Engineer: The target is a HIT family protein from Burkholderiales: MGQLDTSRQASCELCVTEGGQPVVRTLKLRVIRVLDADHPGFYRVIWNDHAAEFTDLPTADRVHLMEVVAKVESLVREHLQPTKVNLASLGNVVPHLHWHVIARYADDKHFPQPIWGTAQRDGANPAQAVSDALPDLDRAIAEAVAHLRT

The starting binder is: QNFDGPVFYFVILSEEEFEALKEEIEKSLDVGNPVIAVLDRIKESDPAYKKIKKFAEKMQKKYGKGAISLKLVN

Structure prediction before any mutation:
């Protein structure tokens, strides 16, 4: 309560920028890819309006958001065959609702730590095959999201 | 003109959604990212389609023929 208009906030990075390399936008949300040399299969599913917490959304919107997150994870698994996928919302730095979907490999720079944790090894170079798959993966995500209904 | 930026897909289910997303489409084009507008539940016979097509033609004139394309979903 006492909330300002949260549809857009000029001080919020995710209100005023795309948040990464664009993949697909719907009326309610967007998917972008984070350009991170250490973690090339790193996506965000970003709610378009400024919402601070997941439970600020109506139930139907929560379900839709998580359907998109799940679809992104499935396609990441199919195209990149990672050791694991990490799913995380967080939001301490940018308090605007977004979900991270991150392909993880046993030999990546941070494994088994979160990508925001202590580096476990120097100079990790993700396989070129991962980077080569990204254009097709981006397209697959965009097409899959385009077929999901709200 | 070179549209070397990533293709940005926009999902549009109605004329109302088109009007809400129109500005974001233009922003994508301004930074050199071509657009595919995926039109779902909109048929070529709908007045909404004619409006969206006219907009797409305007964007193609402004930014180049490869700037935007419409993809109908059946």
């Amino acid at each position: 309560m006492g909330q300002l208009d949260t549809s857009r906030q000029a001080s919020c990075e995710l209100c005023v920028t795309e948040g990464g390399q664009p993949v697909v936008r719907t009326l309610k949300l967007r998917v972008i890819r984070v350009l991170d040399a250490d973690h090339p299969g790193f996506y965000r599913v970003i709610w378009n309006d400024h919402a601070a917490e997941f439970t600020d959304l109506p139930t139907a919107d929560r379900v839709h958001l998580m359907e998109v997150v799940a679809k992104v994870e499935s396609l990441v698994r199919e195209h990149l065959q990672p050791t694991k996928v990490n799913l995380a919302s967080l939001g301490n730095v940018v308090p605007h609702l977004h979900w991270h979907v991150i392909a993880r490999y046993a030999d990546d720079k941070h494994f088994p730590q979160p990508i925001w944790g202590t580096a476990q090894r120097d100079g990790a170079n993700p396989a070129q095959a991962v980077s080569d798959a990204l254009p097709d993966l981006d397209r697959a995500i965009a097409e899959a999201v385009a077929h999901l209904r709200t | 003109q070179n549209f070397d930026g990533p293709v940005f897909y926009f999902v549009i289910l109605s004329e109302e959604e088109f009007e809400a997303l129109k500005e974001e489409i233009e922003k994508s084009l301004d930074v050199g990212n071509p657009v595919i507008a995926v039109l779902d539940r909109i048929k070529e016979s709908d007045p909404a389609y004619k409006k969206i097509k006219k907009f797409a033609e305007k964007m193609q004139k402004k930014y180049g023929k490869g700037a935007i394309s419409l993809k109908l979903v059946n």

Analyst: All structures and binding changes here are computed predictions rather than measurements.

Engineer: What does changing binder Val11 to Thr do?

Analyst: The modelled interaction gets much weaker. Val11, on the binder's first strand, makes a backbone hydrogen bond with target Arg25 and rests against target Thr26 and Ala146. Threonine is similar in size, yet the mutant cannot be placed reliably on the target, suggesting that a hydroxyl is unwelcome here.

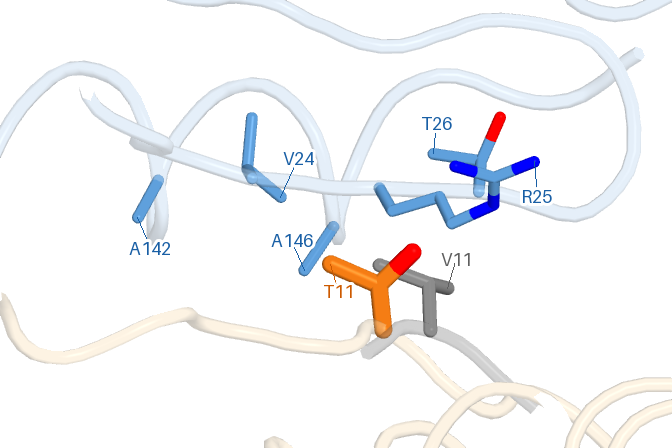
Binder Val11 to Thr near target Arg25, Thr26 and Ala146, with the old side chain gray, the new one orange and target residues blue. These views use one predicted model apiece and draw its polar contacts as dashes; some don't hold up in repeat predictions, and the text doesn't count them.

Engineer: And Glu17 to Ser, in the binder's first helix?

Analyst: It comes out behind the starting design in the prediction. Glu17 lies against target Leu27, which serine may be too short to reach, though the mutant's placement is too uncertain to tell.

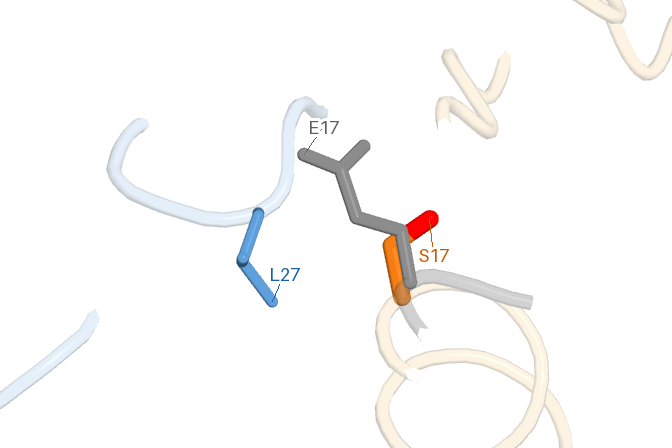
Binder Glu17 to Ser beside target Leu27.

Engineer: What about Asp40 to Val, on the binder's second strand?

Analyst: Predicted affinity increases greatly, and this mutant becomes the incumbent. Asp40 forms a salt bridge with target Arg149, whereas valine only grazes that residue and target Ala146. Those contacts do not explain the gain, although valine's preference for strands may help.

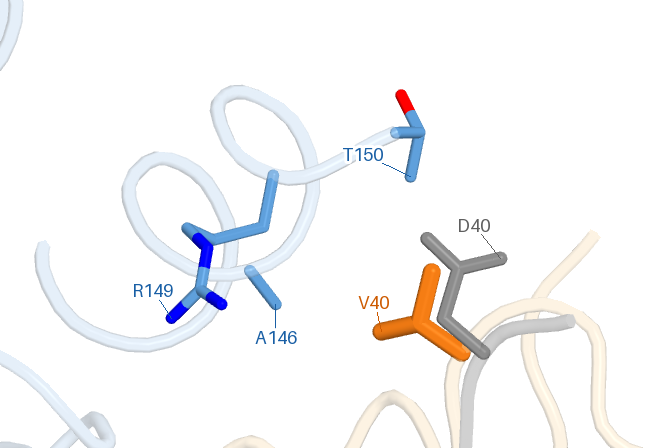
Binder Asp40 to Val near target Ala146, Arg149 and Thr150.

Engineer: On that binder, how do Phe10 to Tyr and Glu17 to Tyr fare together?

Analyst: They make a far poorer predicted binder. The first-strand ring at position 10 still meets target Arg25, and Tyr17 still meets target Leu27. However, the incumbent's Glu17 has a salt bridge with target Arg149 that neutral tyrosine cannot make. That loss may matter, but the two substitutions' effects cannot be separated.

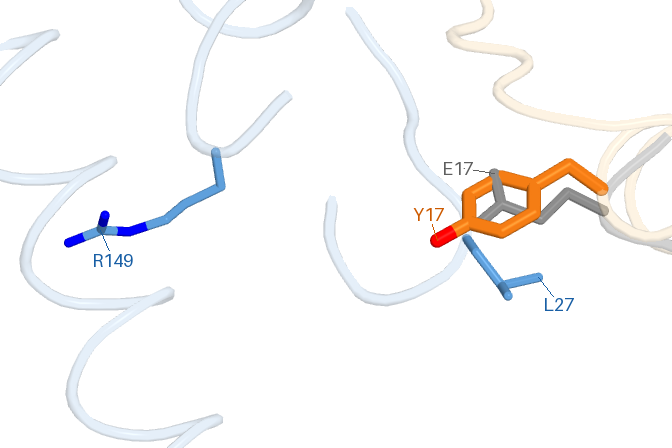
Binder Glu17 to Tyr with target Leu27 and Arg149.

Engineer: What about binder Phe10 to Trp alone?

Analyst: Predicted affinity decreases sharply. Either ring lies against target Arg25, but with tryptophan, binder Leu21 loses contact with target Arg25 and Thr26. The larger ring may push the binder's helix away.

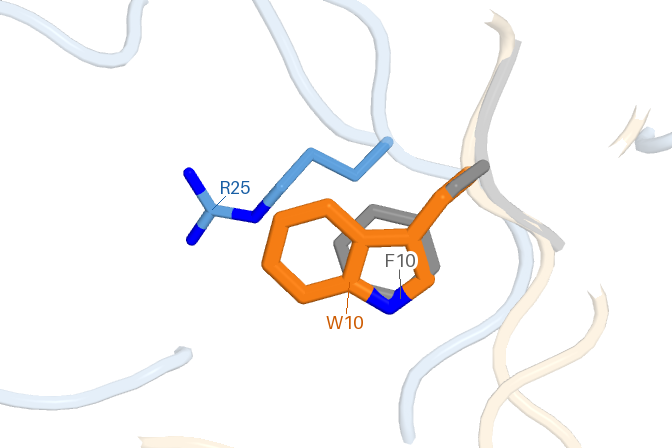
Binder Phe10 to Trp beside target Arg25.

Engineer: Suppose the binder takes Pro6 to Tyr and Lys71 to His.

Analyst: The prediction is about level, so the incumbent stays. Loop position 6 keeps touching target Gln21 and Pro22, while position 71, on the third strand, loses its salt bridge with target Glu143. The binder shifts, bringing its Tyr9 against target Arg139 and its Leu39 against target Ala142 and Ala146, while its Phe8 leaves target Val23 and its Leu21 leaves target Arg25. Gains and losses may cancel.

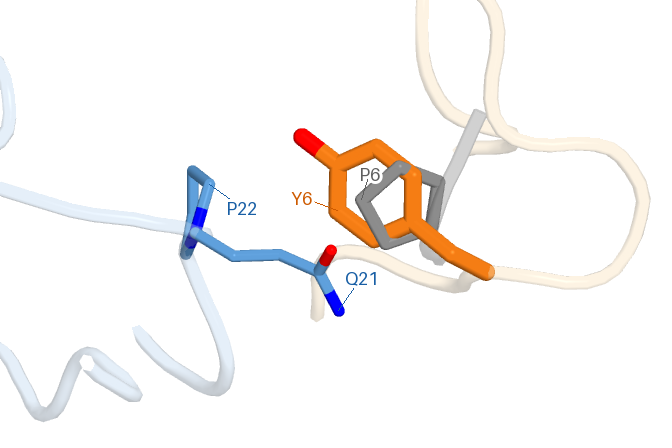
Binder Pro6 to Tyr near target Gln21 and Pro22.

Engineer: How about binder Leu13 to Glu with Glu24 to Phe?

Analyst: That mutant falls far behind in the prediction. In the incumbent, loop residue Leu13 leans on target Arg149, and helix residue Glu24 forms a salt bridge with target Arg25, despite the like charge of target Glu18 nearby. The mutant has no dependable bound arrangement. Either charging the leucine site or replacing the acid with a bulky ring could be responsible.

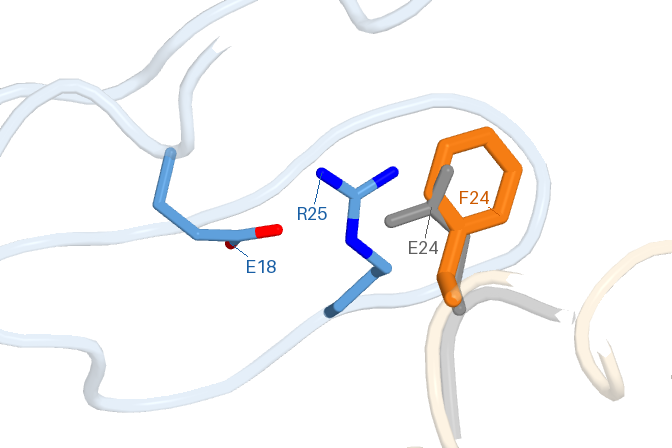
Binder Glu24 to Phe with target Glu18 and Arg25.

Engineer: What happens with Phe8 to Asp, on the binder's first strand?

Analyst: The modelled interaction weakens greatly. Phe8 spreads across target Glu18, Pro22, Val23, Val24 and Arg25. Aspartate keeps the Pro22 contact and forms a salt bridge with Arg25, but binder Tyr9 loses its backbone hydrogen bond with target Val23. New contacts elsewhere, with target Ala146 and His147, apparently cannot make up for the ring's broad coverage.

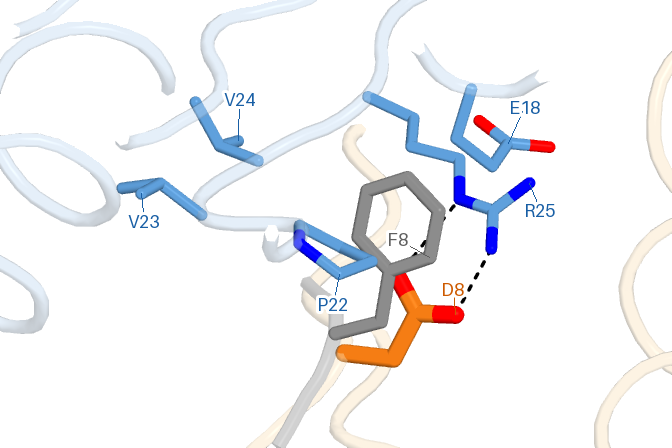
Binder Phe8 to Asp beside target Glu18 and Pro22 through Arg25.

Engineer: And binder Phe10 to Arg?

Analyst: It is a much poorer predicted binder, with no convincing placement on the target. Phenylalanine offers target Arg25 a flat, neutral face, whereas another arginine would probably repel it.

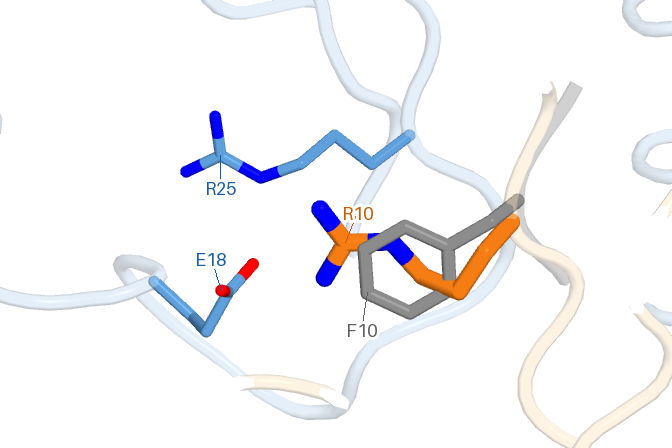
Binder Phe10 to Arg near target Glu18 and Arg25.

Engineer: What does Tyr9 to Leu do on the same binder strand?

Analyst: Predicted affinity drops steeply. Like tyrosine, leucine touches target Val24 and Ala142 and makes a backbone hydrogen bond with target Arg25, but the one with target Val23 disappears. The aromatic side chain may help hold the strand in position for full pairing.

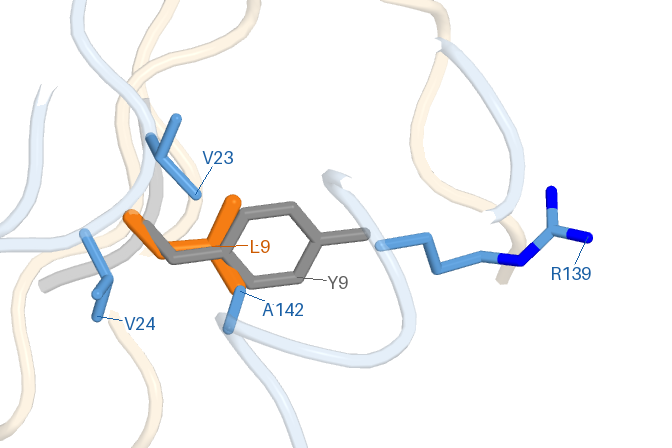
Binder Tyr9 to Leu among target Val23, Val24, Arg139 and Ala142.

Engineer: How does Val7 to Pro fare, in the binder loop before that strand?

Analyst: The modelled interaction gets stronger, making this the new incumbent. Both residues only brush target Pro22 and Val23, and binder Pro6 loses its contact with target Gln21, so the contacts offer no explanation. Proline might stiffen the approach to the strand.

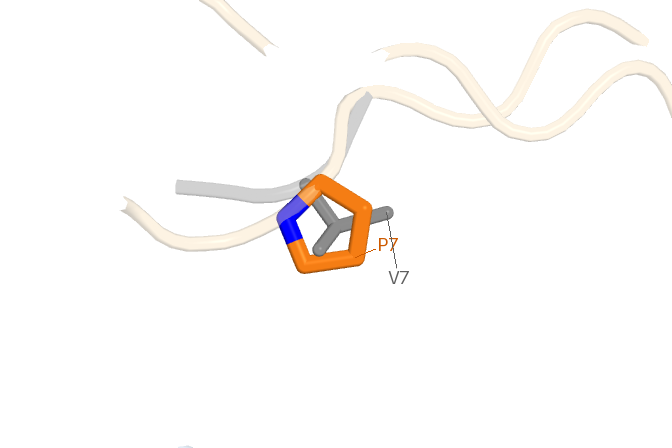
Binder Val7 to Pro, with no target residue close enough to be drawn.

Engineer: And Val31 to Lys, in the binder's first helix?

Analyst: Predicted affinity is essentially unchanged, and the substitution is not kept. Valine has no consistent target contact, and lysine only skims target Glu18, apparently too loosely for their opposite charges to help.

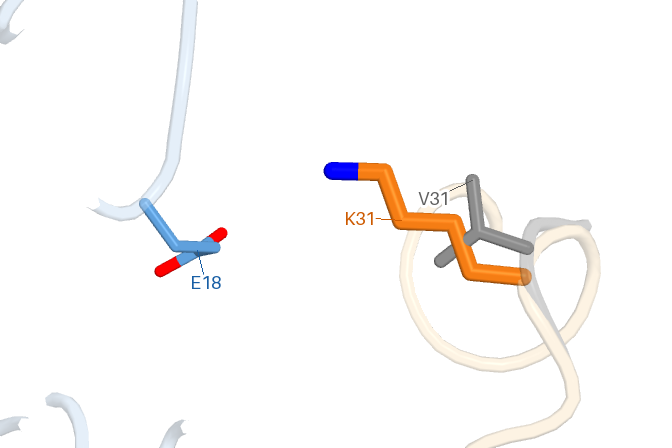
Binder Val31 to Lys near target Glu18.

Engineer: What about binder Val40 to Trp?

Analyst: It comes out far behind in the prediction. In the incumbent, Val40 sits against target Ala146, while tryptophan makes only glancing contact with target Ala146 and His147. The large ring may fit poorly beside this target helix, even though binder Val11 and Leu13 gain contact with target Arg149 and binder Pro6 regains target Gln21.

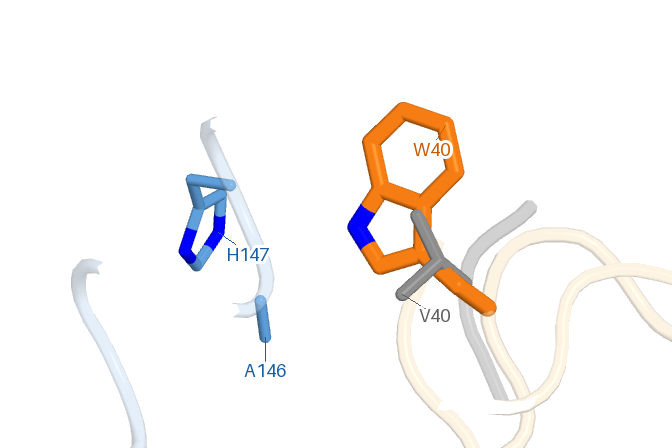
Binder Val40 to Trp beside target Ala146 and His147.

Engineer: What comes of binder Leu21 to Met with Asn33 to Ile?

Analyst: The pair gives a better predicted binder, which becomes the incumbent. In the helix, Met21 keeps leucine's contacts with target Thr26 and Leu27. In a loop, Ile33 settles against target Pro22, which asparagine scarcely reaches. Binder Val11 and Leu13 also pick up target Arg149, and binder Val40 picks up target Thr150. Better nonpolar packing is plausible, but neither substitution can be credited alone.

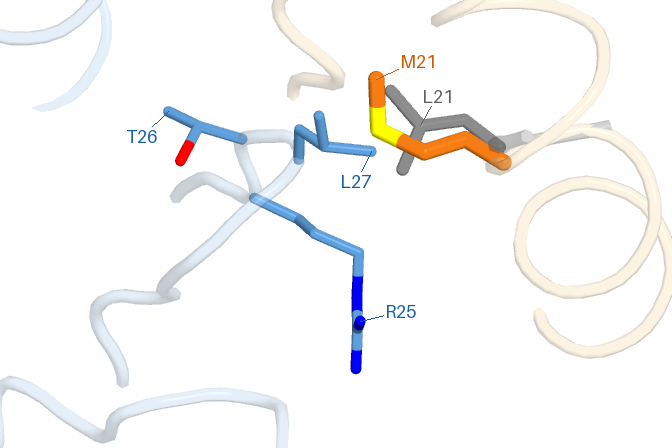
Binder Leu21 to Met with target Arg25, Thr26 and Leu27.

Engineer: From there, what about binder Met21 to Tyr and Arg41 to Tyr?

Analyst: The modelled interaction becomes far weaker. Tyr21 keeps methionine's contacts, reaches target Arg25 and hydrogen bonds to the backbone of target Thr26 and Leu27. But binder loop position 41 and Val40 both lose target Thr150, and binder Val11 and Leu13 lose target Arg149. These losses may outweigh the new bonds, and either substitution could cause them.

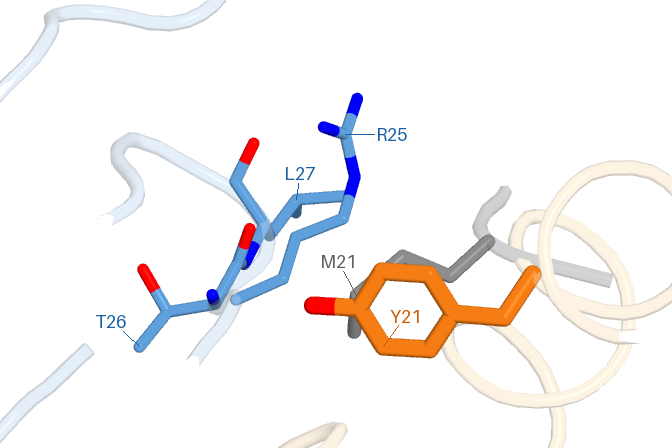
Binder Met21 to Tyr with target Arg25, Thr26 and Leu27.

Engineer: How does Phe8 to Asp behave in the current incumbent?

Analyst: Predicted affinity again decreases greatly. Aspartate trades the ring's broad coverage for contact with target Pro22 and a salt bridge with target Arg25. Once more, binder Tyr9 loses its backbone bond with target Val23, which suggests that the ring supports strand pairing.

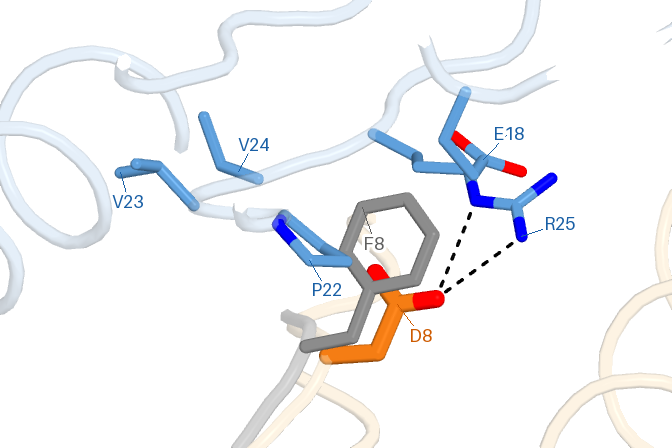
Binder Phe8 to Asp near target Glu18 and Pro22 through Arg25.

Engineer: And binder Glu24 to Asp?

Analyst: It roughly ties in the prediction, so Glu24 stays. Glutamate lies against target Arg25, close to the negative target Glu18. Aspartate keeps the Arg25 contact and forms salt bridges with target Arg8 and Arg25. The contacts do not explain why this brings no gain.

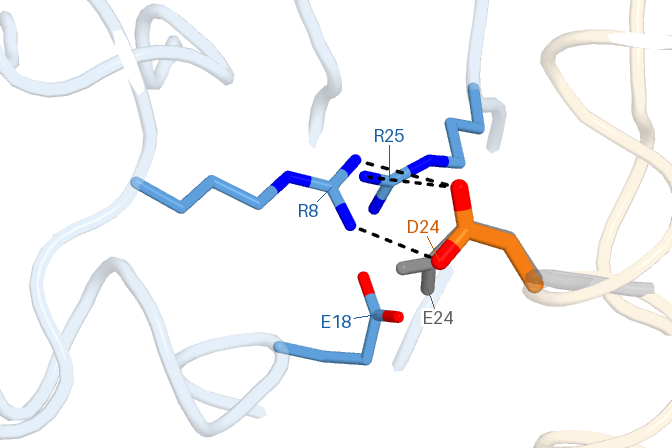
Binder Glu24 to Asp among target Arg8, Glu18 and Arg25.

Engineer: Which design ranks highest overall?

Analyst: The one carrying Val7 to Pro, Leu21 to Met, Asn33 to Ile and Asp40 to Val. It is a far better predicted binder than the start, with a confidently modelled interface: QNFDGPPFYFVILSEEEFEAMKEEIEKSLDVGIPVIAVLVRIKESDPAYKKIKKFAEKMQKKYGKGAISLKLVN

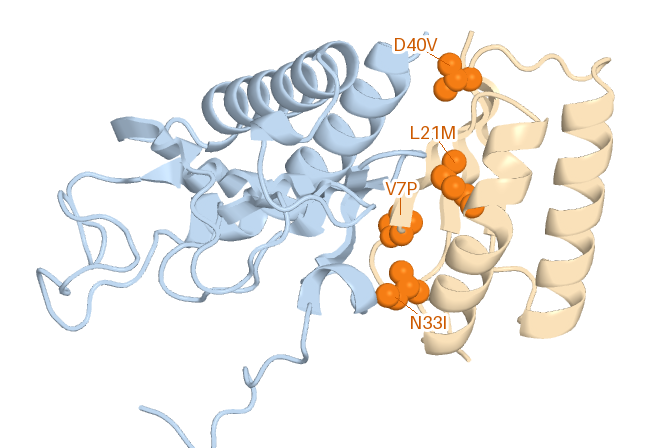
The whole final complex, with the target pale blue, the binder pale orange and side chains that differ from the start as orange spheres.

Engineer: What does this target want from a binder?

Analyst: The predictions favor a binder strand paired with the backbone of target Val23 and Arg25. On that strand, they favor the rings of Phe8 and Tyr9, Phe10 against target Arg25, and nonpolar Val11 against target Thr26 and Ala146.

Around the strand, they favor binder Glu17 reaching target Leu27 and Arg149, either acid at binder position 24 near target Arg25, and compact, nonpolar valine at binder position 40. Binder Pro7 is also preferred, as are Met21 and Ile33 taken together.

They disfavor a small acid at binder position 8, leucine at 9, extra bulk or positive charge at 10, a hydroxyl at 11, serine at 17 and a large ring at 40. Added salt bridges or hydrogen bonds do not reliably raise predicted affinity, especially when existing packing is lost.